Minibinder design against a Massilia DUF6973 domain-containing protein

The target is a DUF6973 domain-containing protein from Massilia, possibly just one domain of it. Its site is mostly helical, with hydrophobic side chains flanked by charged ones.

Target sequence: MTTTYAELFQKLTASEKIHLALFPEQAAVIKRSAQRALLESELRFPGSRRNTPGDAFRHCFWSALLARDIGYASALRYTNAHEAFPDNPPDEKAMDLHNNAVGLSIGRYGGPNQILILRCVDALRTGRLKIIER

Starting binder, 83 residues: DEDDDEEALQAFLEAVLFGDDDEDDEDLGDFSDEEIDRLIDEFRRELGSNSPAAAVAFLFRRYGARRAAAVMRAFRDRGAFRQ

In silico complex, binder last:
């Protein structure tokens, strides 16, 4: 599936755009990790929507990939930037930041994709990820 | 003027996100340390700010996306955006 630039650019927050301007060498990795996290989430949680278990897994795994691949500090900065869109409800933002933090902790010490996936699945199953929708 | 900077930022990000490579930004090629320092001074003088978006617009208009990306890394590594 090919995402056009116009679609991707419209979805970036102002803070994400600033990060990519500052760290242009990270752009390809950030894009590929987002695509991989979406793919793995869709495979495991077909039809998932915002604030669902699949979305919690996606945030966790994406953040884990980023922490592994661009380093913890950049990953924290970028995932915070991702959540800084104007109409993000505060409780949903807090949920997403929490799930990102779990993923950052999983990925900061490295490991192959399958290990990061399994650890994020485990985090979901053991209640370490937050899910508001119920 | 801010609209022009936003357009340059968008064009830069398009090139960086959908450019097919990392092949041309491994080094600065044409820029000495002295030229980078001069560009930092020029950037600060002309814009009066530490904005990465403004720096991208400044560099992209002059050098295109690949060289602008390489120079942004050099600016960042020299602390041009610290405050």
């Amino acid at each position: 599936m090919t995402t056009t630039y116009a679609e991707l650019f419209q979805k970036l927050t102002a803070s994400e755009k600033i990060h990519l301007a500052l760290f242009p060498e990270q752009a390809a990795v950030i894009k590929r990790s987002a695509q991989r996290a979406l793919l793995e989430s869709e495979l495991r949680f077909p039809g998932s929507r915002r604030n669902t278990p699949g979305d919690a897994f996606r945030h966790c795994f994406w953040s884990a990939l980023l922490a592994r691949d661009i380093g913890y500090a950049s990953a924290l900065r970028y995932t915070n930037a991702h959540e800084a869109f104007p109409d993000n409800p505060p409780d949903e933002k807090a949920m997403d930041l929490h799930n990102n933090a779990v993923g950052l902790s999983i990925g900061r010490y490295g490991g192959p994709n399958q290990i990061l996936i399994l650890r994020c699945v485990d985090a979901l199953r053991t209640g370490r990820l937050k899910i508001i929708e119920r | 003027d801010e609209d022009d900077d936003e357009e340059a930022l968008q064009a830069f990000l398009e090139a960086v996100l959908f450019g097919d490579d990392d092949e041309d930004d491994e080094d600065l090629g044409d820029f000495s340390d002295e030229e980078i320092d001069r560009l930092i001074d020029e950037f600060r003088r002309e814009l009066g700010s530490n904005s990465p978006a403004a720096a991208v617009a400044f560099l992209f208009r002059r050098y295109g996306a690949r060289r602008a990306a390489a120079v942004m890394r050099a600016f960042r590594d020299r602390g041009a955006f610290r405050q």

The binder's helix 1 lies against target F9, K17, L20 and A27, while helices 3 and 4 cover target A21 through E25. Every structure and binding change here is a computational prediction, not an observation. Each variant is compared with the parent sequence, meaning the best design so far. Residues belong to the binder unless marked as the target's.

1. Introduced into the starting binder, F18E produces no net change in predicted binding. F18 in helix 1 touches target Y5 and L8. Glutamate keeps only target Y5, which E14 stops touching. The ring seems dispensable, but the change is not kept.

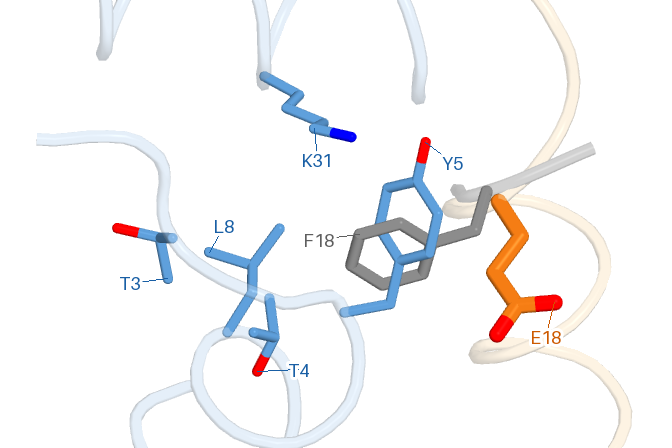
F18E near target Y5, L8 and K31, with the old side chain gray, the new one orange and target residues blue. These views use one predicted model apiece and draw its polar contacts as dashes; the description keeps to bonds found in a majority of the models.

2. The predicted outcome of L13N is an improvement. Leucine rests against target F9, K17 and L20. Asparagine trades target F9 for target L12 and hydrogen-bonds to the backbone of target K17. Nearby, L9 now touches that lysine, Q10 hydrogen-bonds to it, and F12 reaches target A21, although some other packing is lost. A small amide may help seat helix 1 through a bond that leucine's side chain cannot make. This becomes the parent sequence.

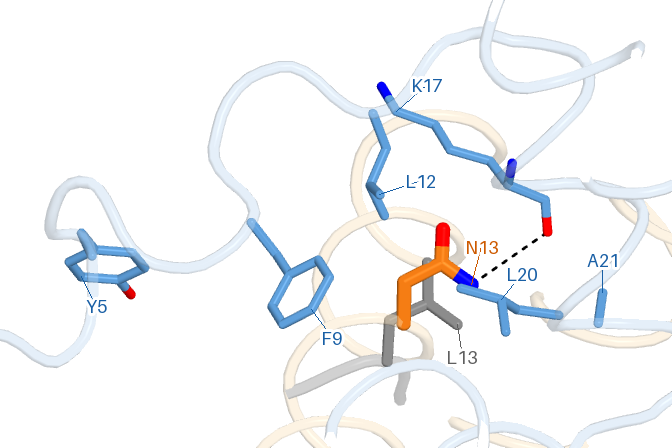
L13N among target F9, L12, K17 and L20.

3. N13L/E14L gives a predicted affinity that is severely compromised. Restoring leucine removes the backbone hydrogen bond, along with the contacts L9 and Q10 had gained with target K17. L14 picks up target Y5. Undoing the previous gain probably contributes, but E14L may carry its own cost.

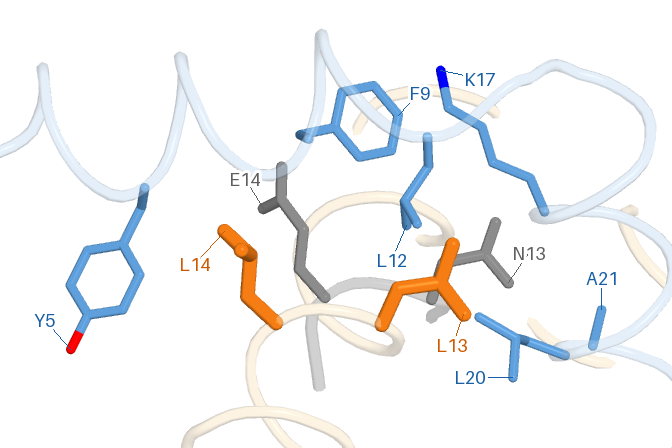
N13L/E14L with target Y5, F9, K17 and L20.

4. In the parent sequence, P52A produces a loss in modelled binding. This helix 3 proline sits against target I18 and L22, and alanine reaches only the latter. The smaller side chain probably leaves that hydrophobic patch less well covered.

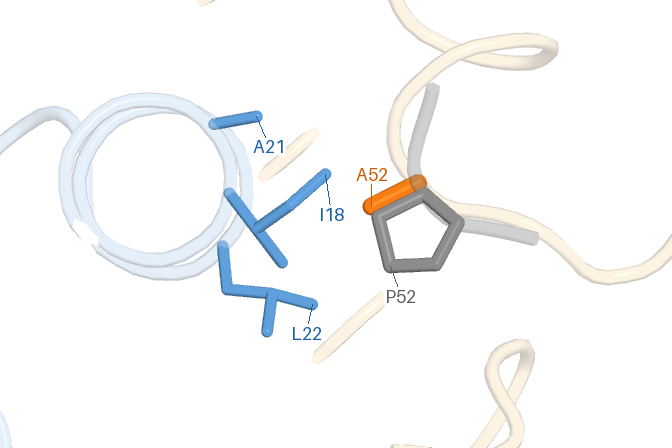
P52A beside target I18, A21 and L22.

5. For L17F, the computed outcome is a large loss. L17 contacts target F9, L20 and A27, and its backbone hydrogen-bonds to target K31. Phenylalanine keeps all this and adds packing with target L12, I30 and K31. However, E6 loses its salt bridge to target K17, and N13 leaves target L12 and L20. The bulky ring may gain its contacts by displacing the rest of helix 1.

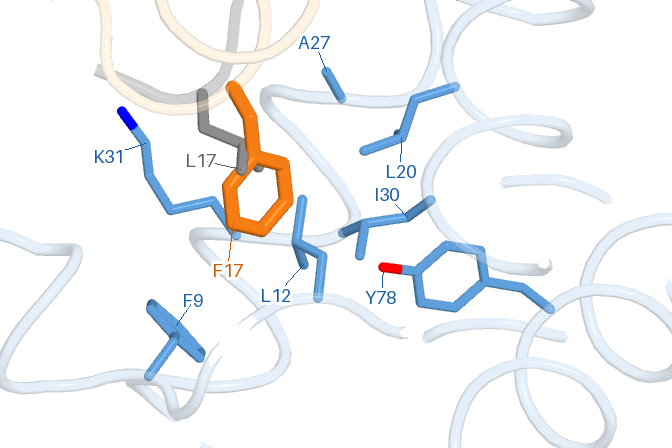
L17F among target F9, L12, L20, A27, I30 and K31.

6. With P52F, expected affinity is sharply reduced. Phenylalanine retains target I18 and L22 and adds target A21, while M72 shifts from target A21 to target P24. Since both a smaller and a larger residue fare worse, proline's compact shape or backbone constraint may be what matters.

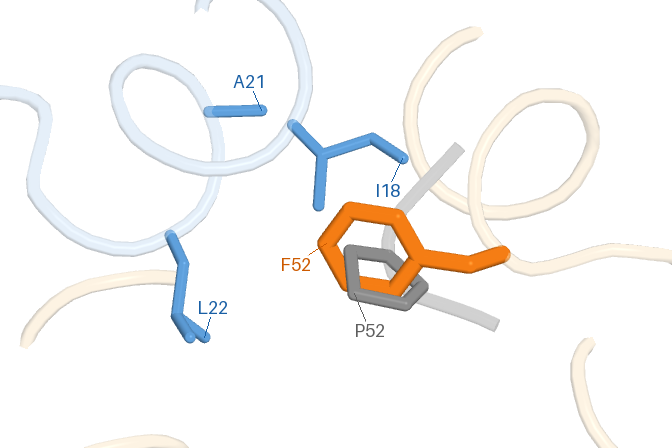
P52F beside target I18, A21 and L22.

7. R76Q produces a large loss in predicted binding. From helix 4, arginine forms a salt bridge with target E25, hydrogen-bonds to the backbone of target L22 and leans on target F23. Glutamine touches target L22 and F23 but makes neither polar interaction, probably because it is shorter and uncharged. P52 also loses target I18.

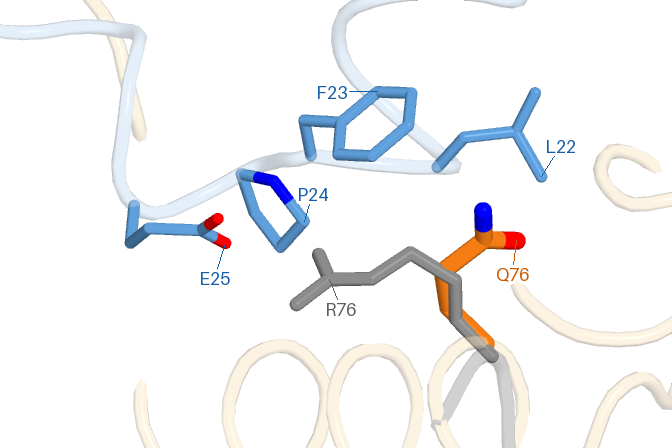
R76Q with target L22, F23, P24 and E25.

8. The modelled outcome of F12V/R73K is essentially no change. Lysine preserves arginine's positive charge and its contacts with target P24 and E25. Valine only grazes target A21, where F12 covered target A21 and P24. V16 and R76 gain packing that may offset this and other losses, including Q10's hydrogen bond. Neither change is kept.

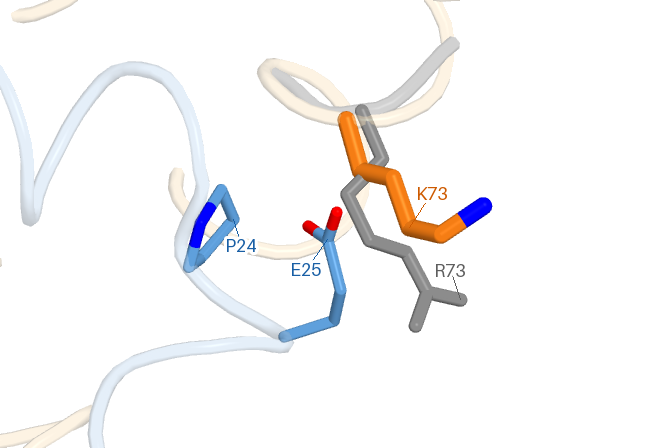
R73K beside target P24 and E25.

9. V16L gives a predicted affinity that is conserved. Valine touches target A27, and leucine extends to target L20 and P24 as well. Meanwhile, N13 loses its hydrogen bond and F18 loses target K31, so the effects may cancel. The parent sequence keeps valine.

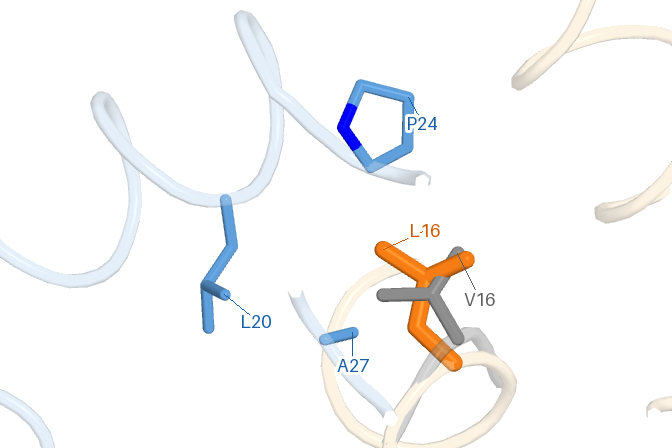
V16L near target L20, P24 and A27.

10. Introduced together, N13I/L17M produces a loss in computed binding. Isoleucine stays against target K17 and L20, but loses target L12 and cannot replace asparagine's hydrogen bond. Methionine exchanges packing against target F9 for target K31. The missing amide is a plausible cause, though either change could be responsible.

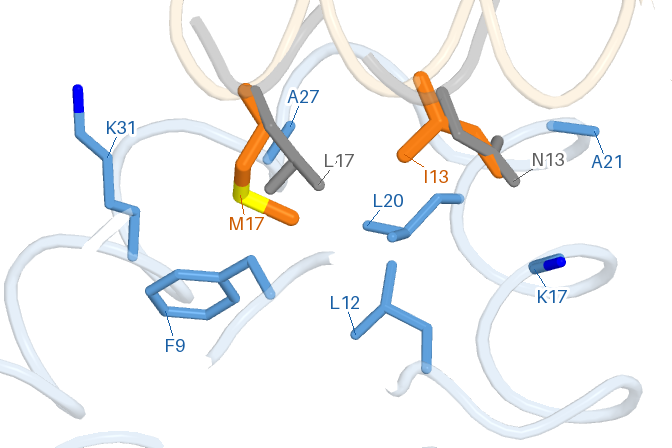
N13I/L17M among target F9, K17, L20, A27 and K31.

11. The predicted outcome of N13F/E14L is a large loss. The variant cannot be placed reliably on the target, so its contacts are unknown. It replaces the hydrogen-bonding N13 with a large ring and removes the charge of E14, which had no stable target contact. Their effects cannot be separated.

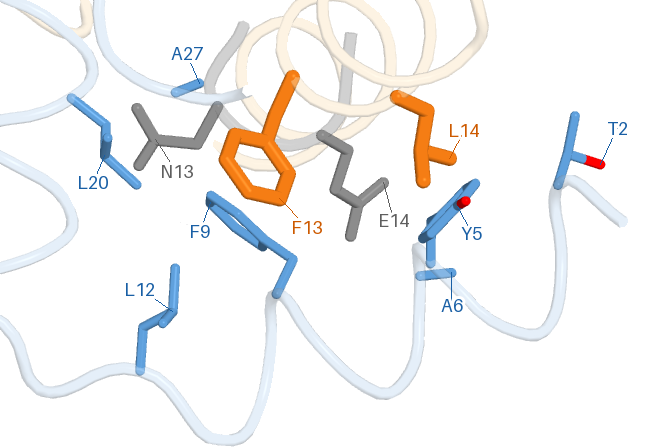
N13F/E14L with target Y5, F9, L12 and L20.

12. L17I/R73N gives a modelled affinity that is badly compromised. Isoleucine keeps target F9 and L20 but loses target A27 and the backbone hydrogen bond to target K31. N73 keeps target P24 but no longer reaches target E25, and N13's hydrogen bond also disappears. Branching near the backbone at 17, a shorter neutral residue at 73, or both could explain the drop.

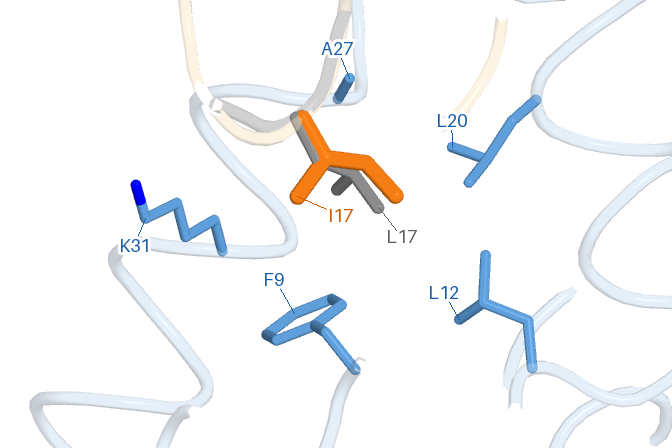
L17I among target F9, L20, A27 and K31.

13. In the parent sequence, L17M/D21E produces a loss in predicted binding. Methionine retains leucine's contacts and adds packing with target K31, while loop position 21 has no persistent target contact before or after. The contacts do not explain this result.

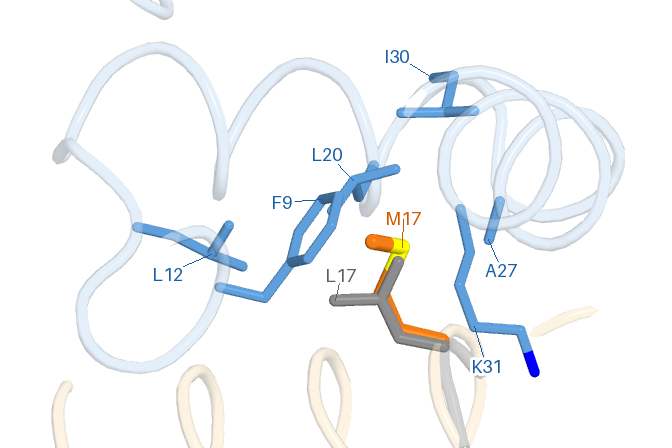
L17M among target F9, L20, A27 and K31.

14. For F18E/L47R, the computed outcome is an improvement. F18 lies against target F9 and K31 in this parent sequence, whereas glutamate only brushes the lysine. Position 47, in helix 2, makes no steady contact with the target either way, and N13 loses target L20. Nothing in these contacts accounts for the gain, though replacing hydrophobic residues with charged ones may suit the binder's own surface. F18E was neutral before N13 was present and L47R is not tried alone, so neither gets sole credit. Both are carried forward.

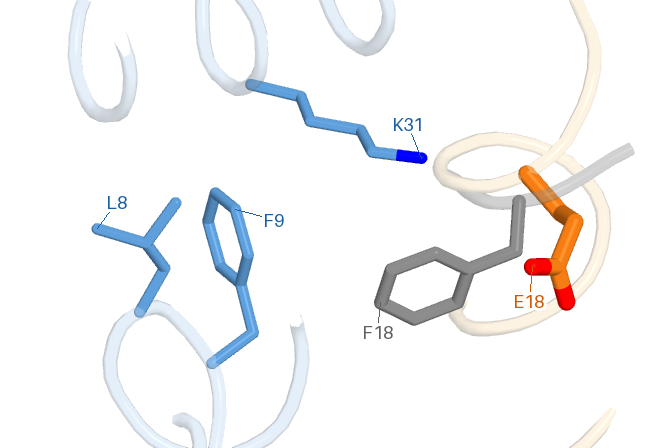
F18E near target L8, F9 and K31.

15. With L9K, expected affinity is greatly reduced. L9 in helix 1 rests against target K17, and the variant has no dependable bound arrangement. Placing a lysine beside the target's lysine plausibly swaps nonpolar packing for charge repulsion.

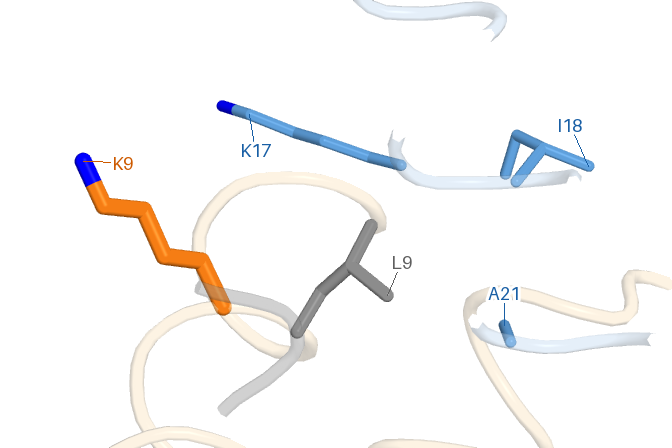
L9K, laid onto the earlier design's pose, near target K17, I18 and A21.

16. F81L produces a gain in predicted binding. Either side chain at this loop position touches target L22. With leucine, Q83 also reaches that residue and makes a backbone hydrogen bond to target R77. The smaller side chain may let the binder's tail settle closer. F81L joins the parent sequence.

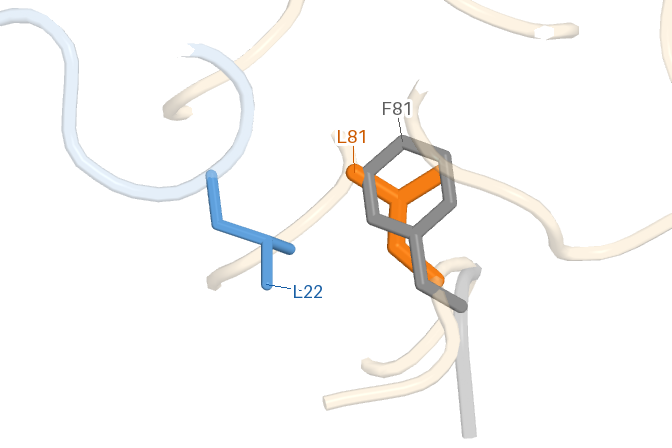
F81L beside target L22.

17. The modelled outcome of A53V/R76Q is a large loss. Position 53 in helix 3 only skims target I18 with either residue. Glutamine again forfeits the salt bridge to target E25 and the hydrogen bond to target L22, and R73 loses target P24. R76Q alone was very costly in variant 7, so it is the likely cause.

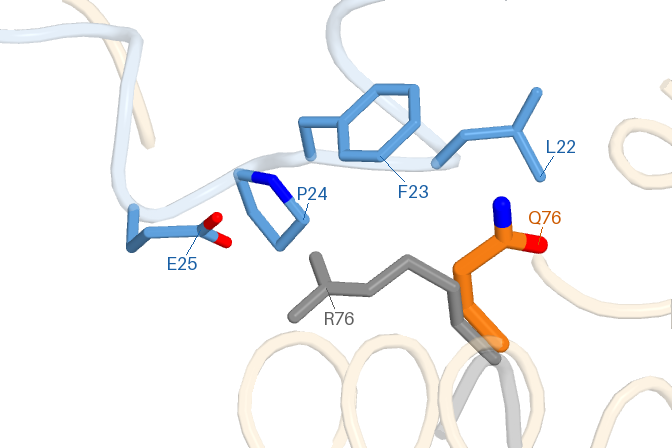
R76Q near target L22, F23, P24 and E25.

The best design is variant 16, which carries L13N/F18E/L47R/F81L. It is predicted to bind far better than the starting binder, and its interface is modelled with confidence.

Final sequence: DEDDDEEALQAFNEAVLEGDDDEDDEDLGDFSDEEIDRLIDEFRRERGSNSPAAAVAFLFRRYGARRAAAVMRAFRDRGALRQ

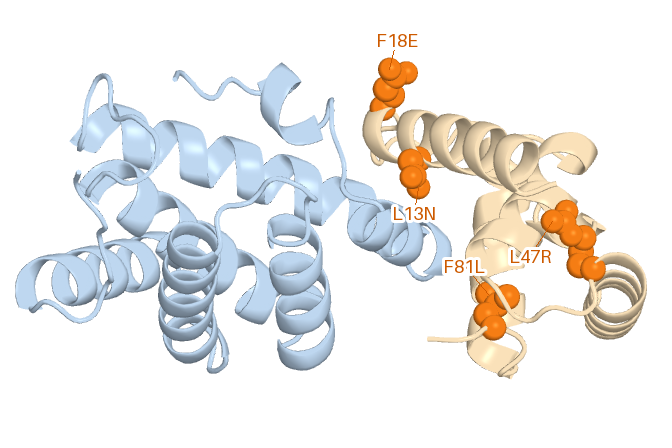
The final complex, with the target pale blue, the binder pale orange and side chains that differ from the start as orange spheres.

The predictions favor moderately sized hydrophobic residues held in place by specific polar interactions. On helix 1, that means surrounding target K17 with an acidic E6, a nonpolar L9 and the amides of Q10 and N13. Leucine is the preferred residue at 17, against target F9 and L20, while positions 12, 16 and 18 appear more tolerant.

Around target L22, they favor proline at 52, leucine over phenylalanine at 81, and especially arginine at 76, which reaches both the target backbone and target E25. A long, basic residue appears to suit 73. They argue against a positive charge at 9, aromatic bulk at 17 or 52, and glutamine at 76, and every variant returning a hydrophobic residue to 13 fares worse. Extra packing brings no predicted benefit here when it costs an existing hydrogen bond or salt bridge.